What makes a nanobody bind a NIPSNAP domain-containing protein?

The target is a NIPSNAP domain-containing protein from an Acidobacteriota bacterium, and the binder is a nanobody. Each chain is numbered sequentially from its first residue.

Target sequence: MILAVIVLGMTAYAQMVMRPYHNGSVWNIAFIRMKPGMETAYLNYLTTDWKRAQEAAKQEGIILSYKVLSTESHGGNDWNVLLMTEYKDLATMEANETKADTLTQRVIGPDEKQRQGYRDRSEIREVVGDRLAREVILEPRKQ

Starting nanobody, our first working design: EVQLVESGGGLVQAGGSLRLSCVASGITSKLKNMAWYRQPPGNERDWVATILKRLTIYADSVKGRFTVSRDNAKNTLYLQMNSLEPEDTATYYCWDADRKIWGQGTLVTVSS

Structure prediction before any mutation:
């Protein structure tokens, strides 16, 4: 009876896996705080090197999409911009690591130039942090 | 009263060069956070370049052809425009981001 219950439980669990939601793509989300008075300068920067790198990565199939969201400030010194980059899945993200590095070197420049640009932009923004997130699609998984 | 006055615009053939100046008058402190914008005929004003304390940023359409600089001894912002293309035809404005004032603009026409 206990063994039969475990077997039935595994069978019922497999049938209950047909949930009304499923995992979608993976997002890398960078949390940025634009320095006061530097908002336009930072957003203008994003239309150049940052956007160009994202578009190249999209064209190469490394990423699916990207978005930049900003928040309305209410006096806090917390983050106020999200830089969001969408990947198909974690396996693809890992498999494309070398390709992405080579592409960024071609589009932006050598690693030292990339690091220098990152430091120089401290005049206009602070990188507060980043997270990987998984999209949850509120639909049953397609067969 | 603080004013920004652009000059150096004109008619130039494609492939040519122009240097724009933006002279600030009526100021008591240095120029800091400045930018160039341009408005093509019949279009919206587009960002061209930004100069801050240590950082310069260019729109991709002008990167490598245009250079922004600042001379605080003369309270002047410059835009050196090389390898001009007909698509660069616009009224060019300087912008003081700290004082939030625009210049009056200078017309640049690039003929093919």

Structures and binding changes alike come from a structure prediction model's calculations; nothing here was measured in a lab.

If we change asparagine 33 to serine, leucine 52 to isoleucine, arginine 54 to glycine and tyrosine 58 to tryptophan, do we lose affinity? In the binder, Asn33 (first binding loop) lightly meets the target's Met38. In the second loop, Leu52 packs against the target's Met38 and Glu123, Arg54 bonds to Glu123 through its backbone, and Tyr58 grazes Thr48. Yes, predicted affinity falls, and by a large margin. The model finds no placement it trusts, so there are no new contacts to read, and four simultaneous changes leave the cause open. The working design stays as it was.

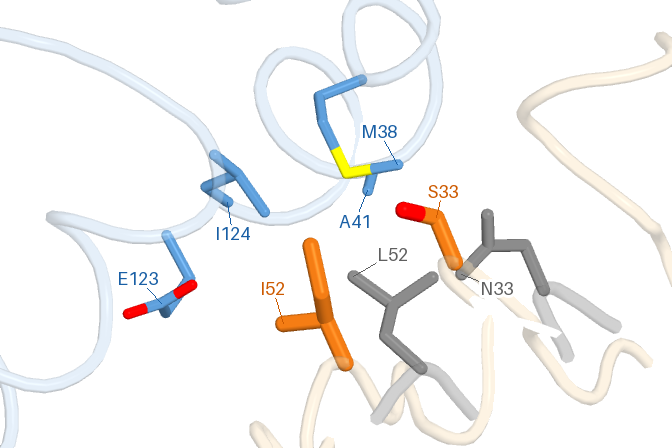
Leucine 52 to isoleucine and asparagine 33 to serine, old side chains gray and new ones orange, near the target's Met38, Ala41, Glu123 and Ile124 in blue. The close-ups each come from a single predicted structure, whose polar contacts are dashed; the description keeps to bonds found in a majority of the models.

True or false: changing asparagine 33 to tyrosine, leucine 52 to phenylalanine, isoleucine 57 to tyrosine and tyrosine 58 to leucine would cost the binder some of its binding to the target. The newcomer to our list is Ile57, a second-loop residue that packs on the target's Tyr45; the other three have the contacts just described. True: the predicted loss is large, again with no dependable pose. Three of the changes bring in an aromatic ring or remove one, so crowding is a plausible reason, though not a proven one. We keep the working design.

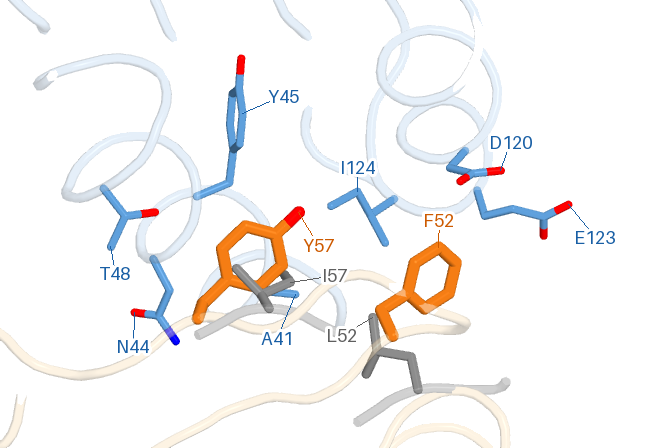
Leucine 52 to phenylalanine and isoleucine 57 to tyrosine, near the target's Tyr45, Thr48, Glu123 and Ile124.

Where does the variant with leucine 55 to isoleucine and isoleucine 57 to valine land relative to the working design? Leu55, at the middle of the second loop, packs on the target's Asp120 and Ile124, and its backbone bonds to Glu123. Ile57 rests on Tyr45. Far below it, by prediction, with no reliable pose. Both replacements are still greasy, so lost hydrophobic character can't be the explanation; perhaps side-chain shape matters here. Neither change is carried forward.

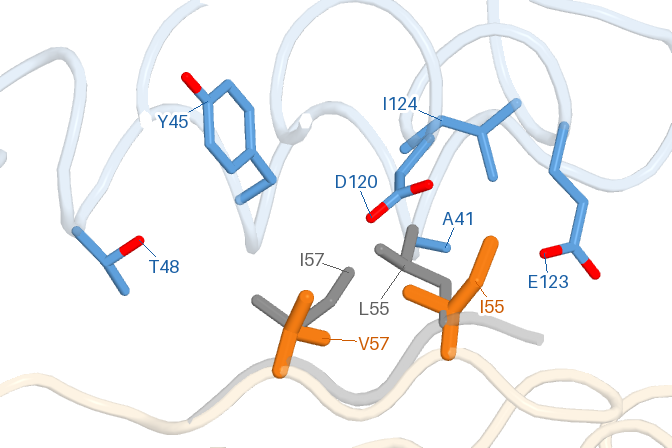
Leucine 55 to isoleucine and isoleucine 57 to valine, laid onto the earlier design's pose, near the target's Tyr45, Asp120, Glu123 and Ile124.

Following lysine 30 to arginine, asparagine 33 to valine, leucine 52 to glycine and leucine 55 to isoleucine, how does the binder compare with the working design in its binding to the target? Lys30, in the first loop, has no lasting contact with the target. Asn33 only brushes Met38, while Leu52 and Leu55 supply much of the second loop's greasy packing. It is predicted to bind much worse, and the model commits to no pose. Glycine has no side chain to pack with, which may contribute, but Ile55 is present too. The working design is unchanged.

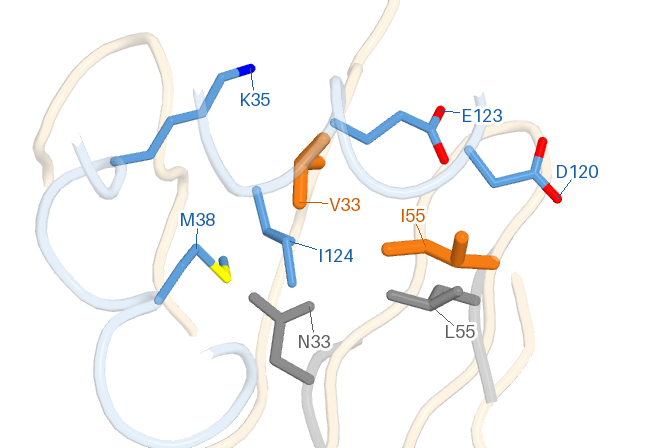
Leucine 55 to isoleucine and asparagine 33 to valine, near the target's Met38, Asp120, Glu123 and Ile124.

Does the variant with leucine 52 to phenylalanine and arginine 54 to tyrosine bind the target less well than the working design? Leu52 packs on Met38 and Glu123, and Arg54 offers its backbone to Glu123. Yes, less well, by a plain predicted margin. This time there is a pose to inspect. Phe52 keeps both of its partners and adds Ile124, and the binder's Lys53 forms a salt bridge with Glu123. But Tyr54 touches nothing steadily, and the backbone bonds from positions 53, 54 and 55 to Glu123 all disappear. Losing those bonds probably outweighs the extra packing. Neither change is kept.

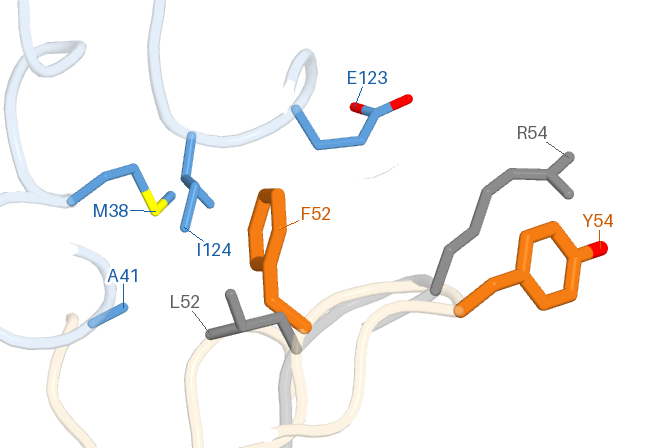
Leucine 52 to phenylalanine and arginine 54 to tyrosine, near the target's Met38, Ala41, Glu123 and Ile124.

Could I trouble you to assess whether leucine 55 to glycine with isoleucine 57 to tryptophan turns this into a better or a worse binder? Leu55 packs on Asp120 and Ile124 and bonds through its backbone to Glu123; Ile57 sits on Tyr45. A much worse binder, the model expects, with no believable pose. One change strips away a side chain and the other installs a far bulkier one, so a poorer fit on both counts is a fair guess. The working design stands.

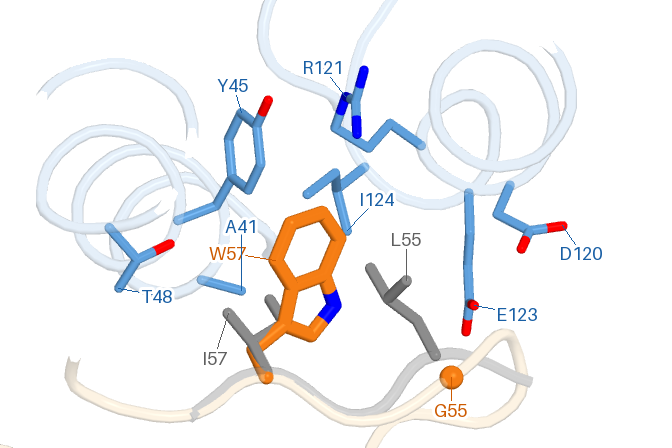
Leucine 55 to glycine and isoleucine 57 to tryptophan, laid onto the earlier design's pose, near the target's Tyr45, Asp120, Glu123 and Ile124.

If we change leucine 52 to phenylalanine and isoleucine 57 to threonine, do we lose affinity? Leu52 covers Met38 and Glu123, and Ile57 covers Tyr45. Yes, a great deal of it, by prediction, and the pose is lost. Phe52 held a readable pose when paired with Tyr54, so threonine, smaller and more polar than isoleucine, is a reasonable suspect, though the pairing differs. Nothing is carried forward.

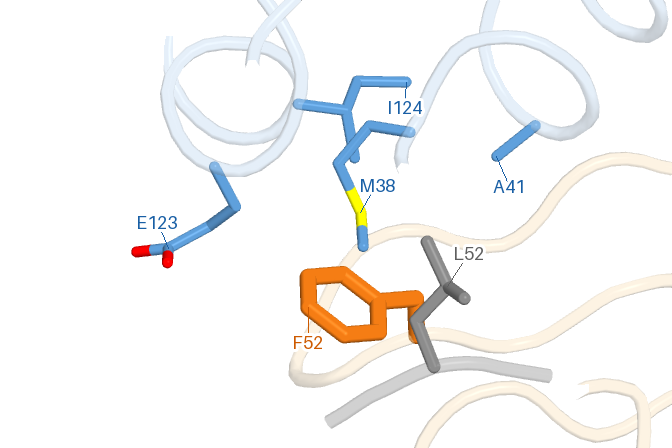
Leucine 52 to phenylalanine, near the target's Met38, Ala41, Glu123 and Ile124.

True or false: changing lysine 32 to leucine, leucine 52 to alanine, lysine 53 to arginine and arginine 54 to serine would cost the binder some of its binding. Lys32, in the first loop, makes no steady contact. Leu52 packs on Met38 and Glu123, while Lys53 and Arg54 each bond to Glu123 through the backbone. True, binding is predicted to drop plainly. Arg53 now packs on Glu123, Ser54 hydrogen-bonds to it, and the binder's Asn33 packs on Met38, but Ala52 makes only faint contacts. Its small side chain likely gives up useful packing. We stay with the working design.

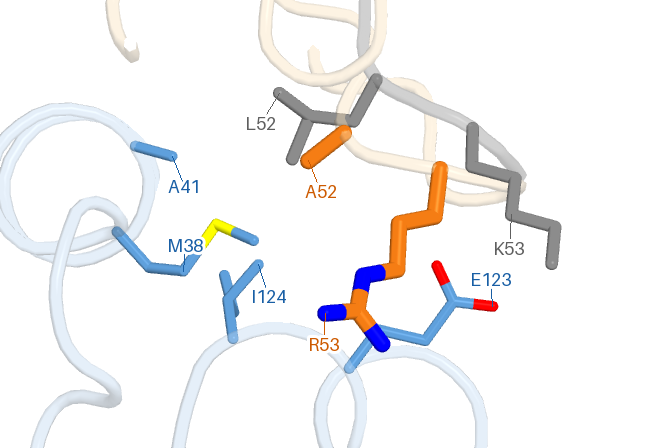
Leucine 52 to alanine and lysine 53 to arginine, near the target's Met38, Ala41, Glu123 and Ile124.

Where does the variant with lysine 53 to histidine and alanine 97 to glutamate land relative to the working design? Lys53 bonds to Glu123 through its backbone, and Ala97, in the third loop, has no steady partner. Above it, by a plain predicted margin. His53 keeps the backbone bond, while Glu97 hydrogen-bonds to the target's Thr40. The binder's Asn33 also bonds to the backbone of Gly37, and Ile57 now packs on Ala41 too. The longer, polar Glu97 probably helps by reaching a partner that alanine could not, but the two changes aren't separated. Both His53 and Glu97 join the working design.

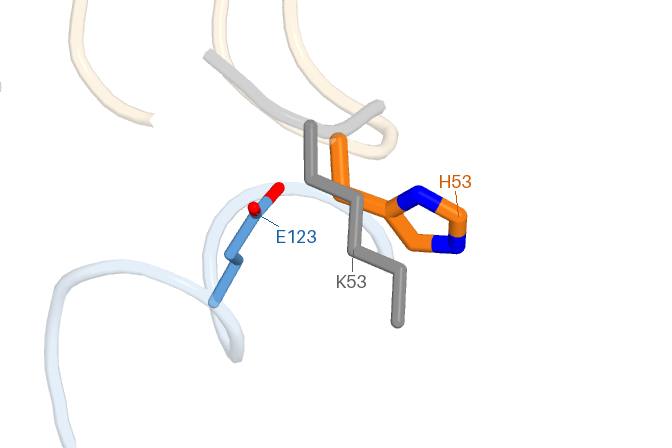
Lysine 53 to histidine, near the target's Glu123.

Following leucine 52 to valine and tyrosine 58 to arginine, how does the binder compare with the working design in its binding? Leu52 packs on Met38 and Glu123; Tyr58 just grazes Thr48. It is predicted to bind comparably. Val52 packs on Met38 and Ile124, Arg58 grazes Thr48 as before, and Lys32 of the binder settles on Met38. The backbone bonds from positions 53, 54 and 55 to Glu123 vanish, so gains and losses may roughly cancel. With no advance, neither change is adopted.

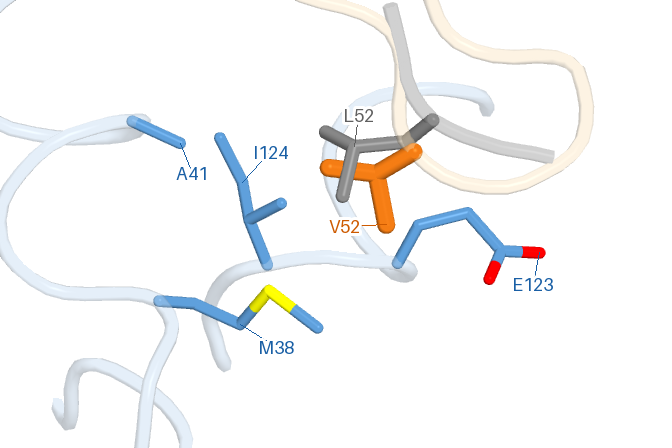
Leucine 52 to valine, near the target's Met38, Ala41, Glu123 and Ile124.

Does the variant with leucine 55 to isoleucine and alanine 59 to valine bind the target less well than the working design? Leu55 now packs on Asp120, Arg121 and Ile124 and bonds through its backbone to Glu123. Ala59, at the end of the second loop, lightly meets Thr48. Yes, plainly less well, by prediction. Ile55 holds on to Asp120 alone, and Val59 does no more than alanine did. Arg54 gains a salt bridge with Glu123, but the backbone bonds from 53, 54 and 55 are gone, as is Leu52's packing on Glu123. Isoleucine's branched shape probably suits this spot less well. The working design holds.

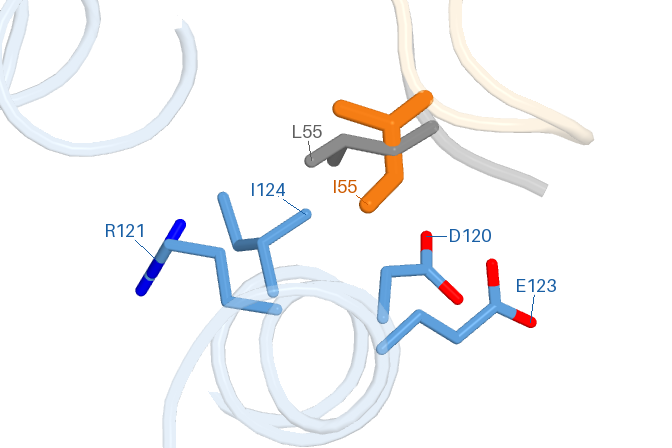
Leucine 55 to isoleucine, near the target's Asp120, Arg121, Glu123 and Ile124.

Could I trouble you to assess whether leucine 52 to methionine, arginine 54 to lysine, leucine 55 to arginine and tyrosine 58 to threonine make a better or a worse binder? Leu52 and Leu55 provide packing, Arg54 a backbone bond to Glu123, and Tyr58 a light touch on Thr48. A much worse binder, the model predicts, with no pose to rely on. Arg55 would put a positive charge where leucine had packed beside Ile124 and the like-charged Arg121, a likely but unisolated problem. All four changes are dropped.

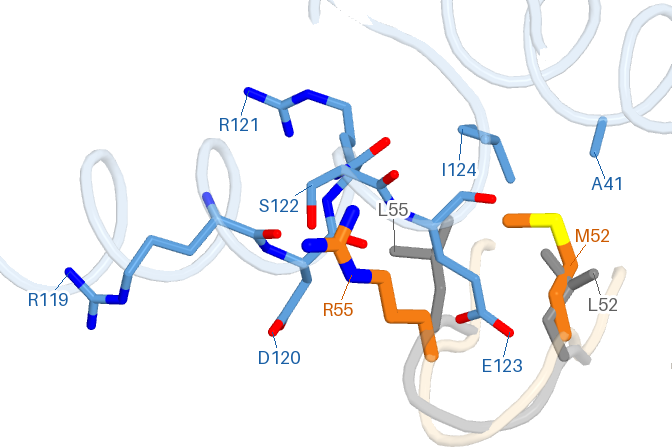
Leucine 52 to methionine and leucine 55 to arginine, laid onto the earlier design's pose, near the target's Asp120, Arg121, Glu123 and Ile124.

If we change histidine 53 to phenylalanine and arginine 54 to lysine, do we lose affinity? Both residues bond to Glu123 through their backbones. Yes, predicted affinity falls plainly. Phe53 packs on Glu123 instead, Lys54 finds no steady partner, and Leu52 no longer packs on Glu123. A greasy ring is probably a poor trade for hydrogen bonds to a charged residue. The working design keeps His53 and Arg54.

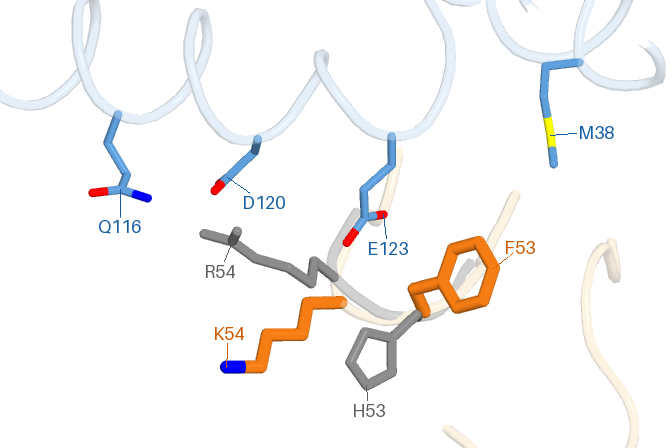
Arginine 54 to lysine and histidine 53 to phenylalanine, near the target's Met38, Gln116, Asp120 and Glu123.

True or false: changing lysine 30 to arginine, asparagine 33 to valine, leucine 52 to glycine and threonine 56 to isoleucine would cost the binder some of its binding. Asn33 bonds to the backbone of Gly37, and Leu52 packs on Met38 and Glu123; Lys30 and Thr56 have no steady contacts. False; it is predicted to gain binding, plainly. Val33 packs on Met38, as does Glu97, which gives up its bond to Thr40. The binder's Tyr37 bonds to Asn44, and its Lys100 to the backbone of Gly37. Gly52 only skims Glu123, and Ile57 leaves Ala41. Greasy Val33 against greasy Met38 is a sensible pairing, though no single change can claim the gain. All four enter the working design.

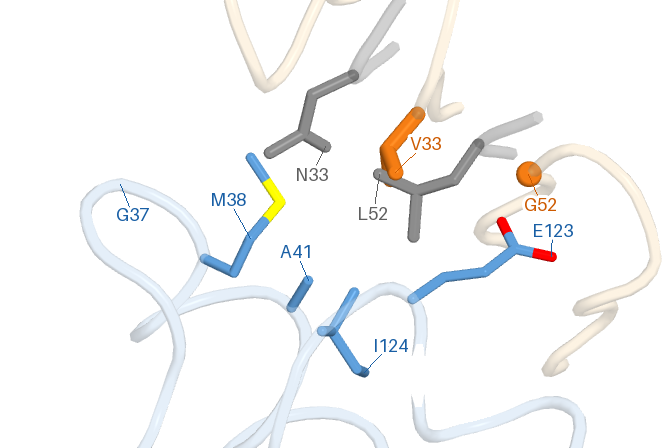
Leucine 52 to glycine and asparagine 33 to valine, near the target's Gly37, Met38, Glu123 and Ile124.

Where does the variant with threonine 50 to arginine, arginine 54 to leucine, leucine 55 to glutamine and lysine 100 to serine land relative to the working design? Thr50 lightly meets Ala41, Arg54 bonds to Glu123 through its backbone, and Leu55 does the same while packing on Asp120, Arg121 and Ile124. Lys100, in the third loop, bonds to the backbone of Gly37. Far below it, by prediction, with no trustworthy pose. Polar Gln55 is probably a weaker match for Ile124, and the shorter Ser100 may not reach Gly37, but the changes came together. None is kept.

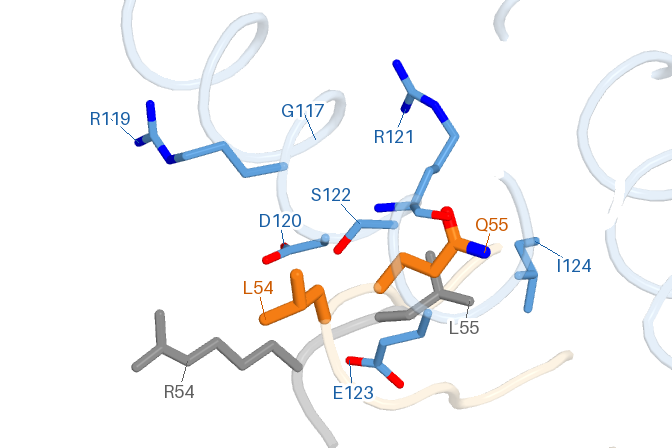
Arginine 54 to leucine and leucine 55 to glutamine, laid onto the earlier design's pose, near the target's Asp120, Arg121, Glu123 and Ile124.

The best design overall is therefore the one carrying Arg30, Val33, Gly52, His53, Ile56 and Glu97, predicted to bind far better than the starting nanobody: EVQLVESGGGLVQAGGSLRLSCVASGITSRLKVMAWYRQPPGNERDWVATIGHRLIIYADSVKGRFTVSRDNAKNTLYLQMNSLEPEDTATYYCWDEDRKIWGQGTLVTVSS

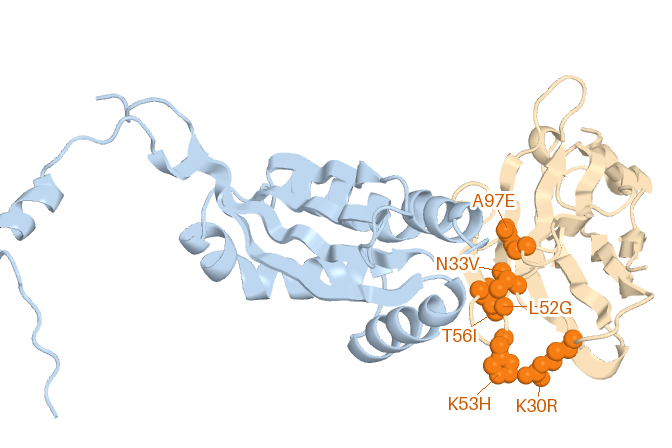
The whole final complex, with the target pale blue, the binder pale orange, and the side chains that differ from the start shown as orange spheres.

What does this target want from a binder? The predictions favor leucine at position 55, packed against Asp120, Arg121 and Ile124: isoleucine, glycine, arginine and glutamine all appeared only in variants that fell behind, though always with companions. They also favor isoleucine at 57, against Tyr45; valine, threonine, tyrosine and tryptophan each appeared in a variant that lost its pose, again never alone. Around Glu123, they favor keeping the backbone bonds from 53 and 54, with histidine at 53 and arginine at 54, although one variant without those bonds held level.

Position 52 is more forgiving. Valine kept pace and glycine was part of a gain, so large greasy residues aren't essential there. Near Met38 and Gly37, valine at 33, glutamate at 97 and lysine at 100 make up the favored set, with their separate shares unknown. Trp47 packs on Asn44 and Thr48, while Asp60 and Lys63 pair with the oppositely charged Arg52 and Asp49; these three were never varied, so keeping them is the cautious choice. Above all, the predictions advise against putting charge, polarity or a new shape at 55, and against resizing 57.